Swapping side chains on a minibinder for a histidine kinase

The target was a histidine kinase from the Terrabacteria group, possibly a single domain of it: MMVQLLCSDKVCEKLKQELAKYQIEIEQDSDWVLVEKGYDLPEGKLSVVFDAMDYMNVIKLLVSGIREGTHYMDTLTGLTENKFVVFEPRDVVYLEAGPDGLMAFTKSGRYSIKETLQYYETLWAPKGFIRINKSQLVNLLHVKEIIPWFNSRYVLRTDNHAELEVSKMFSKKLRNTLNI

The starting design was a 66-residue minibinder: SKKLYNIPILLVDKNEKILGVELIPQEEKPSKEEVKEYGKDVKEFFKDKELPKEFFEALKKLEKEL

The predicted pose of the binder on its target:
């Protein structure tokens, strides 16, 4: 996320220090502007006006809005081998629910993530994720080939070389999504 | 060495474009009923499109082995 700052030098320095902790970058020209009270509002931009004494409330608002309203900000944190990895939904080839929880499979590896398969099925449907069986949600962006198979099933070949079975119960949704 | 049965498959992209036909060897012998139903399902899936002759030729060859 990138923001523009219209504020006094002292307030700007404090905001830069705090925004860096949340990996929010500052641009000289952005559609999102943080404006200190007493400065002119830029025309045609989304502005958040704040009192200099309350600058931490702006940080809380941005961070809260990022976490709650922007789970779609294209970052996830996964866990592998005691380290945390940040990635974006577009990096995910498929999700798999297993006995150890939900796993995200990417081109670079697999990572344990939080939430349920149903949570991401709903959240990521607009991004082209579709349920293909009881335990898997696939990102259609990463599907290279679709293979009709026995008993009204399908196999999807992905660009990370996985072969994923679409069960009979979910094949209708796949056909509807692909307009087949 | 065990006998392998060559199962023909259609490779299709996300836009319903047929990319080709591939033979998948497998050890498990499919039943005649399974092969017939498979061919029927593929025809129904793509009924508005002309399917490659290679696919049906491979299906007929497979049926002869069952």
């Amino acid at each position: 996320m990138m923001v523009q700052l219209l504020c006094s030098d002292k307030v700007c320095e404090k905001l830069k220090q705090e925004l860096a902790k949340y990996q929010i970058e500052i641009e000289q020209d952005s559609d999102w502007v943080l404006v200190e009270k007493g400065y002119d509002l830029p025309e045609g931009k989304l502005s958040v006006v704040f009192d200099a004494m309350d600058y931490m409330n702006v940080i809380k608002l941005l961070v809260s809005g990022i976490r709650e309203g922007t789970h779609y900000m294209d970052t996830l944190t996964g866990l592998t081998e005691n380290k945390f990895v940040v990635f974006e939904p577009r990096d995910v080839v498929y999700l798999e629910a297993g006995p150890d929880g939900l796993m995200a499979f990417t081109k670079s590896g697999r990572y344990s993530i939080k939430e349920t398969l149903q949570y991401y099925e709903t959240l990521w449907a607009p991004k082209g994720f579709i349920r293909i069986n009881k335990s898997q949600l696939v990102n259609l962006l990463h599907v290279k080939e679709i293979i009709p198979w026995f008993n009204s099933r399908y196999v999807l070949r992905t660009d990370n070389h996985a072969e994923l079975e679409v069960s009979k119960m979910f094949s209708k949704k796949l056909r509807n999504t692909l307009n087949i | 060495s065990k006998k392998l049965y060559n199962i023909p498959i259609l490779l299709v992209d996300k836009n319903e474009k047929i990319l080709g036909v591939e033979l998948i060897p497998q050890e498990e012998k499919p039943s005649k009923e399974e092969v017939k139903e498979y061919g029927k399902d593929v025809k129904e899936f793509f009924k508005d499109k002309e399917l490659p002759k290679e696919f049906f030729e491979a299906l007929k060859k497979l049926e002869k082995e069952l």

Every structure and outcome here reflects a computer prediction of the interface, and none was measured at the bench.

1. The first variant made K14I+E16A+Y38L in the starting design, replacing two charged loop residues and a tyrosine in the binder's first helix. The start had no reliable placement on the target, so the old residues had no assignable partners. These swaps unfavorably shifted predicted binding. The variant could not be placed reliably either, which left no contacts to explain the loss. The start remained the template, the best design so far on which each variant was built.

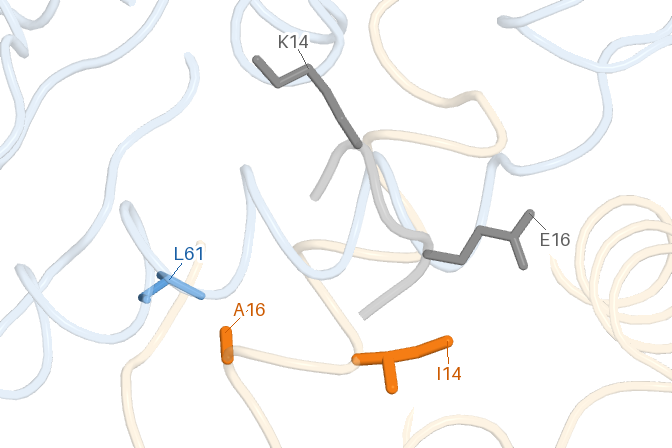
K14I+E16A near target L61, with the old binder laid onto the new pose, old side chains in gray, new ones in orange and target residues in blue. Throughout, dashed lines are the polar contacts of just the one model drawn; the text counts only contacts that most of the models share.

2. F45D put a short, negatively charged side chain in the binder's first helix, replacing an aromatic ring whose contacts were unknown. The way I see it, the swap was a predicted loss for binding, and it was dropped. No dependable pose emerged. Aspartate is a poor helix former and costly to bury, and either property might have mattered.

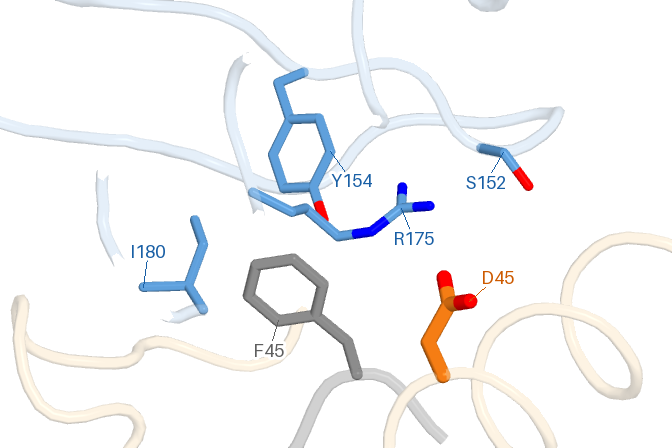
F45D with target S152, Y154, R175 and I180.

3. L19Q exchanged a leucine in the binder's second strand, with no established target partner, for polar glutamine. My guess from the prediction is that it weakened binding. The position of the binder stayed uncertain, so contacts offered no explanation, and the template kept L19.

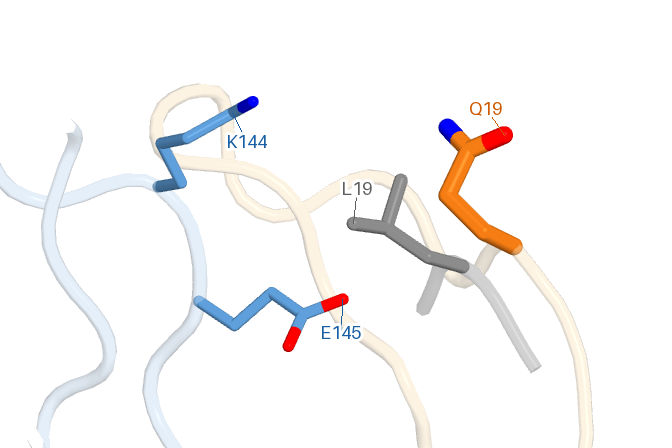
L19Q with target K144 and E145.

4. V12K+K14E+E16G added a positive charge to the binder's first strand, reversed one charge in the following loop and removed another. None of the old residues had trustworthy contacts. Placed in the template, the trio moved computed binding in an unfavorable direction and was discarded. With three simultaneous changes and no settled pose, the cause could not be traced.

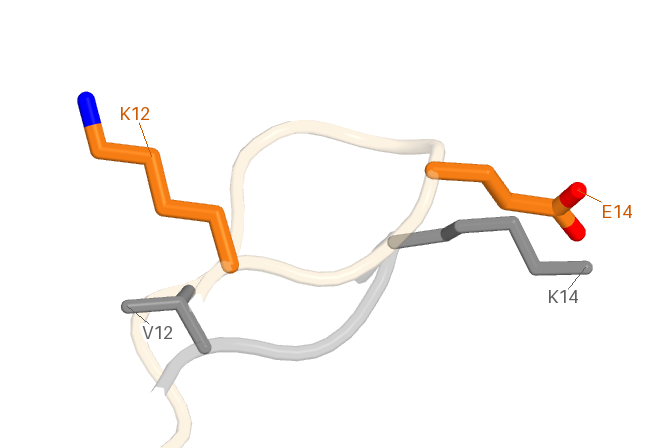
V12K+K14E, with the old binder laid onto the new pose and no target residue near enough to draw.

5. V12Y replaced the same strand valine, its partners undetermined, with a much larger tyrosine. As I read the prediction, this was a loss for binding, so V12 stayed. The variant had no credible docking position. Both residues generally suit strands, so the extra bulk seemed a possible cause, though no contacts supported that idea.

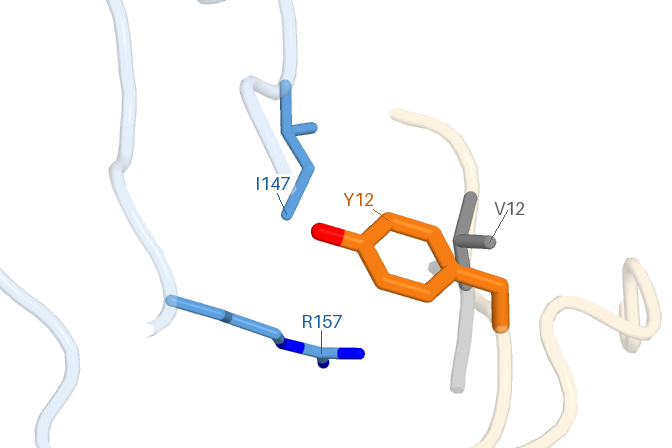
V12Y with target I147 and R157, the old binder overlaid on the new pose.

6. L10P put proline into the binder's first strand, where the leucine had no known target contact. My guess is that it weakened binding, as the prediction indicated, and the template was unchanged. The pose remained unresolved. Proline lacks a backbone amide hydrogen and restricts backbone angles, so it may have disturbed the strand itself.

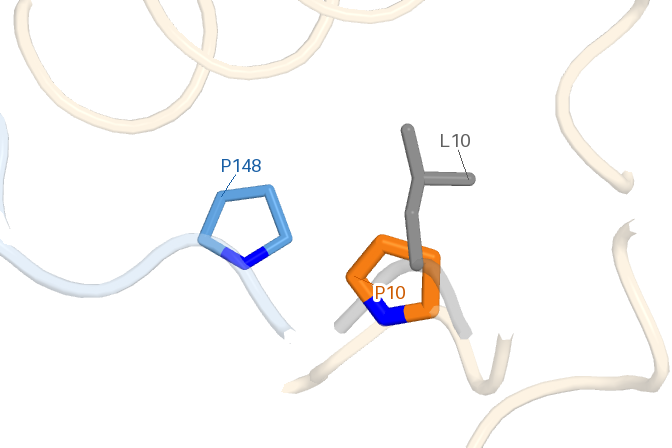
L10P with target P148.

7. Y38F removed just the hydroxyl from a tyrosine in the binder's first helix, whose neighbors on the target were uncertain. In the template, this swap shifted modelled binding unfavorably and was not kept. That hinted at some value in the hydroxyl, but without a firm pose I could not name a partner for it.

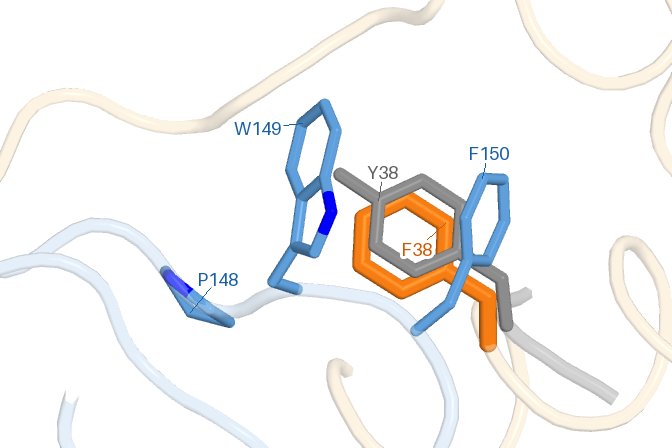
Y38F with target P148, W149 and F150.

8. L19M traded the binder's second-strand leucine, again without defined contacts, for a more flexible hydrophobic residue. The way I see it, this was a computed loss for binding, and L19 stayed. No reliable interface appeared. Since glutamine and methionine both fell short, leucine's branched shape may have suited this position.

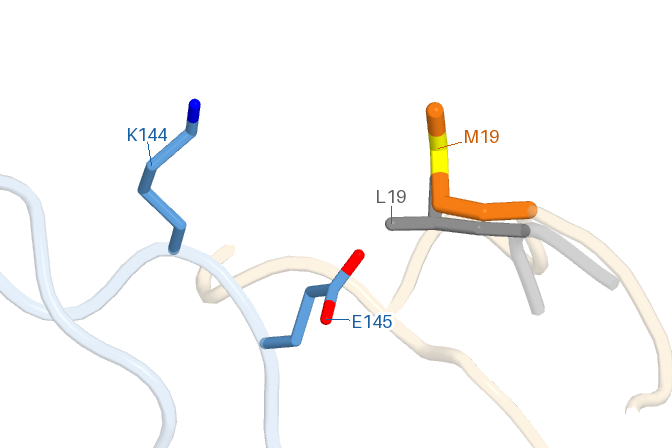
L19M with target K144 and E145.

9. E16D+D41A+F45I shortened an acidic residue in the binder's loop and removed a charge and an aromatic ring from its first helix. What those residues touched was unknown. Going by the prediction, my guess is that the combination weakened binding. It was set aside with no dependable contacts and no way to separate the three effects.

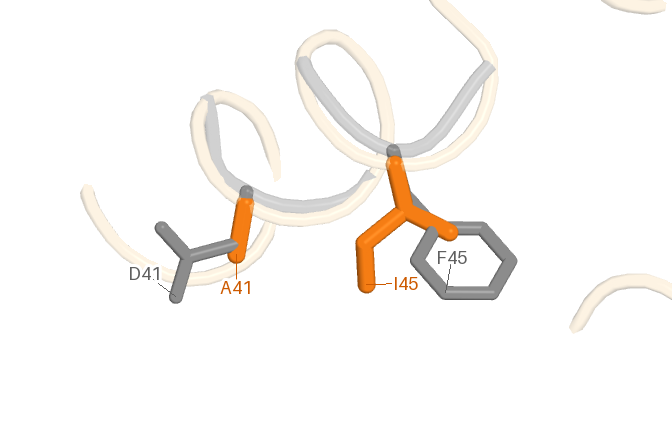
D41A+F45I, with the old binder overlaid on the new pose and no target residue within drawing range.

10. Y38A cut the binder's helix tyrosine, which had no assigned partner, back to a methyl group. Placed in the template, it unfavorably shifted expected binding, so Y38 was retained. The pose was again too uncertain to interpret. Together with Y38F, the result suggested that this position preferred an intact tyrosine.

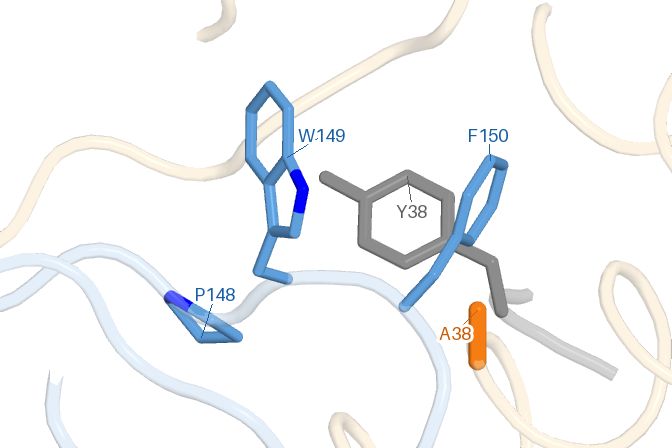
Y38A with target P148, W149 and F150.

11. I9R+E16G+I24N put arginine in the binder's first strand, glycine in the loop and asparagine in the second strand. The old residues had no established contacts. The way I see it, this was a large predicted gain for binding, and the variant became the template. The binder now had a well-defined pose, in which R9 lay against target I147 and W149 and formed a salt bridge with target E163, despite the nearby positive charge of target R157. Binder G16 only grazed target I180, and binder N24 only brushed target W149. Arginine seemed the likeliest contributor, because its long stem can cover hydrophobic surface while its tip reaches an acid. No variant isolated it, however, so the credit belonged to the three swaps together.

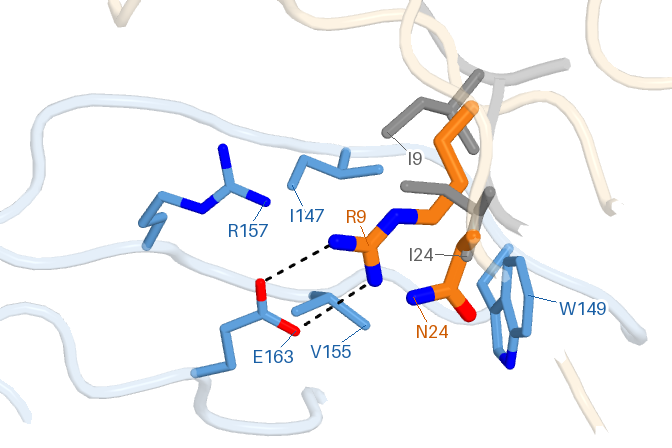
I9R+I24N with target I147, W149, V155, R157 and E163.

12. V12K+E34D+F45V altered three interface residues in the new template. On the binder's first strand, V12 had made a backbone-to-backbone hydrogen bond with target I146. In its first helix, E34 had rested on target F150, and F45 on target Y154, R175 and I180. My guess, following the prediction, is that these swaps greatly weakened binding, and none was kept. The binder adopted a different pose in which none of the three new residues held a consistent target contact. Lysine may have unsettled the strand pairing, or the smaller helix residues may have lacked the reach to pack.

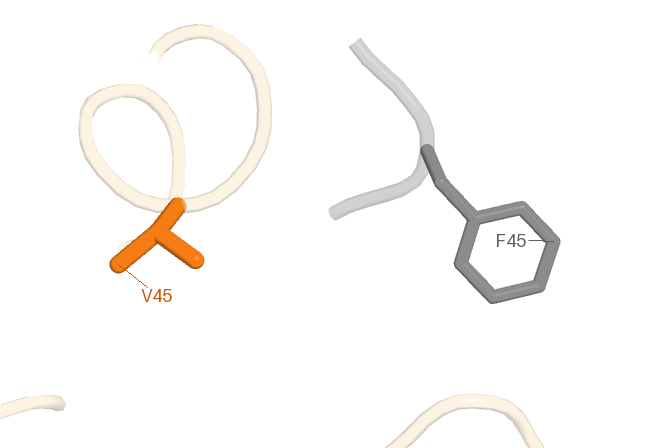
F45V, with the old binder laid onto the new pose and no target residue close enough to show.

13. L11F enlarged a leucine in the binder's first strand that sat against target I147. When placed in the template, it shifted predicted binding unfavorably, so L11 stayed. The phenylalanine still touched I147, but contacts changed elsewhere. Binder R9 lost its salt bridge with target E163, and binder K14 lost both its hydrogen bond to the backbone of target V143 and its packing against target I146. In exchange, K14 bonded to the backbone of target L141, while binder L19 and P30 met target E145 and F150, respectively. The larger ring probably nudged the interface, and the contacts gained apparently did not repay those lost.

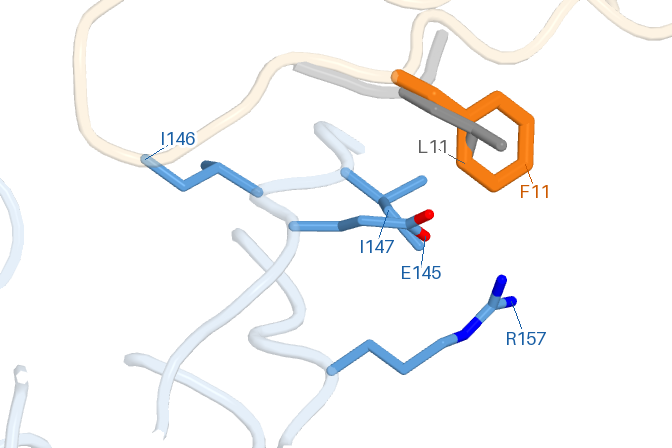
L11F with target E145, I146, I147 and R157.

14. R9N+E22Q+Y38L neutralized a charge on each of the binder's first two strands and replaced the helix tyrosine. Binder R9 had covered target I147 and W149 and paired with target E163, while binder E22 had paired with target R157. Binder Y38 had leaned on target W149 and F150 and hydrogen-bonded to the backbone of target P148. As I see it, this was a large loss for modelled binding, and the template stood. The variant no longer had a reliable pose. Removing both salt bridges and the tyrosine's hydrogen bond plausibly left too little to orient the binder, though the share of each swap was unknown.

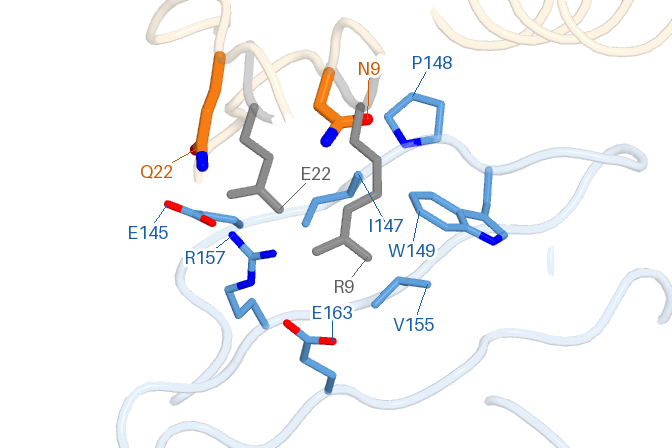
R9N+E22Q with target residues including I147, W149, R157 and E163.

15. F45Q placed a neutral amide in the binder's first helix, where phenylalanine had nestled against target Y154, R175 and I180. My guess from the prediction is that it strengthened binding, and this variant became the template. Q45 kept the packing against target Y154 and added a hydrogen bond to it, while giving up the other two contacts. That bond may have been worth more than the ring's broader coverage. Glutamine is also longer than aspartate, uncharged and more comfortable in a helix, which could explain the contrast with F45D, although that swap was made in a different template.

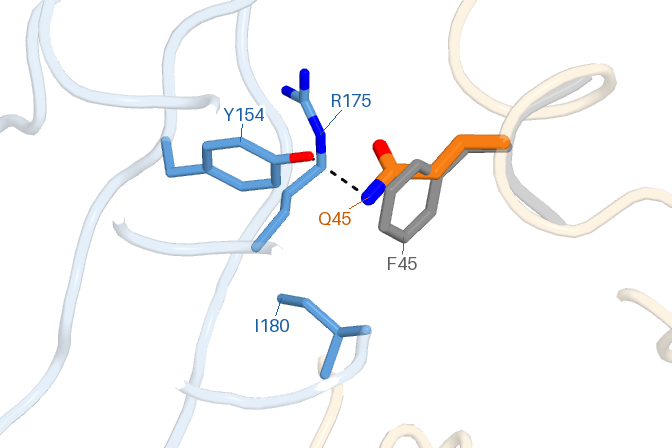
F45Q with target Y154, R175 and I180.

The best design overall was variant 15, which carried I9R+E16G+I24N+F45Q, had a confidently modelled interface and was predicted to bind far better than the start: SKKLYNIPRLLVDKNGKILGVELNPQEEKPSKEEVKEYGKDVKEQFKDKELPKEFFEALKKLEKEL

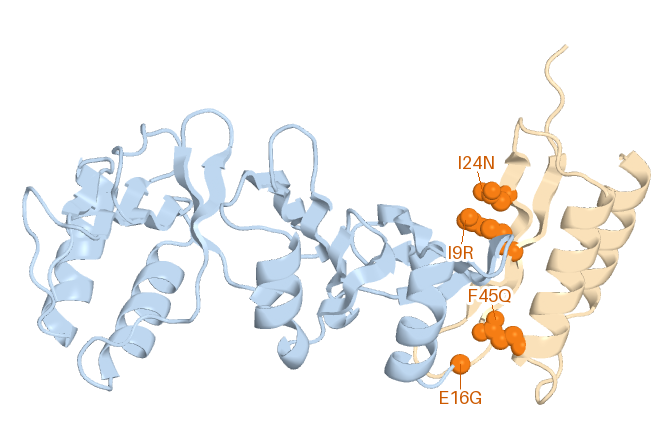
The whole final complex, with the target in pale blue, the binder in pale orange and the side chains of I9R+E16G+I24N+F45Q as orange spheres.

For this target, the predictions favored a binder that laid a strand alongside the target strand bearing I146 and I147. Binder V12 supplied the backbone hydrogen bond to target I146, and medium-sized hydrophobic residues provided the packing, with binder L11 on target I147 and binder I7 on target W149 and F150. Binder K14 reached from the loop to the backbone of target L140 and V143. The preferred designs also answered the target's neighboring E163 and R157 with complementary charges, a long arginine at binder position 9 and a glutamate at 22.

Around target F150, the favored interface gathered binder P30, E34, V35 and Y38, with binder F46 against target P148. Tyrosine at 38 offered both a ring for packing and a hydroxyl for hydrogen bonding, while position 45 did best with a neutral glutamine able to bond to target Y154. The predictions argued against proline at binder position 10, larger aromatic residues at 11 or 12, glutamine or methionine at 19, aspartate at 45 and every replacement tried at 38, though most of those comparisons lacked a reliable pose. The largest predicted losses came from changing several contact residues together, either binder positions 12, 34 and 45 or positions 9, 22 and 38.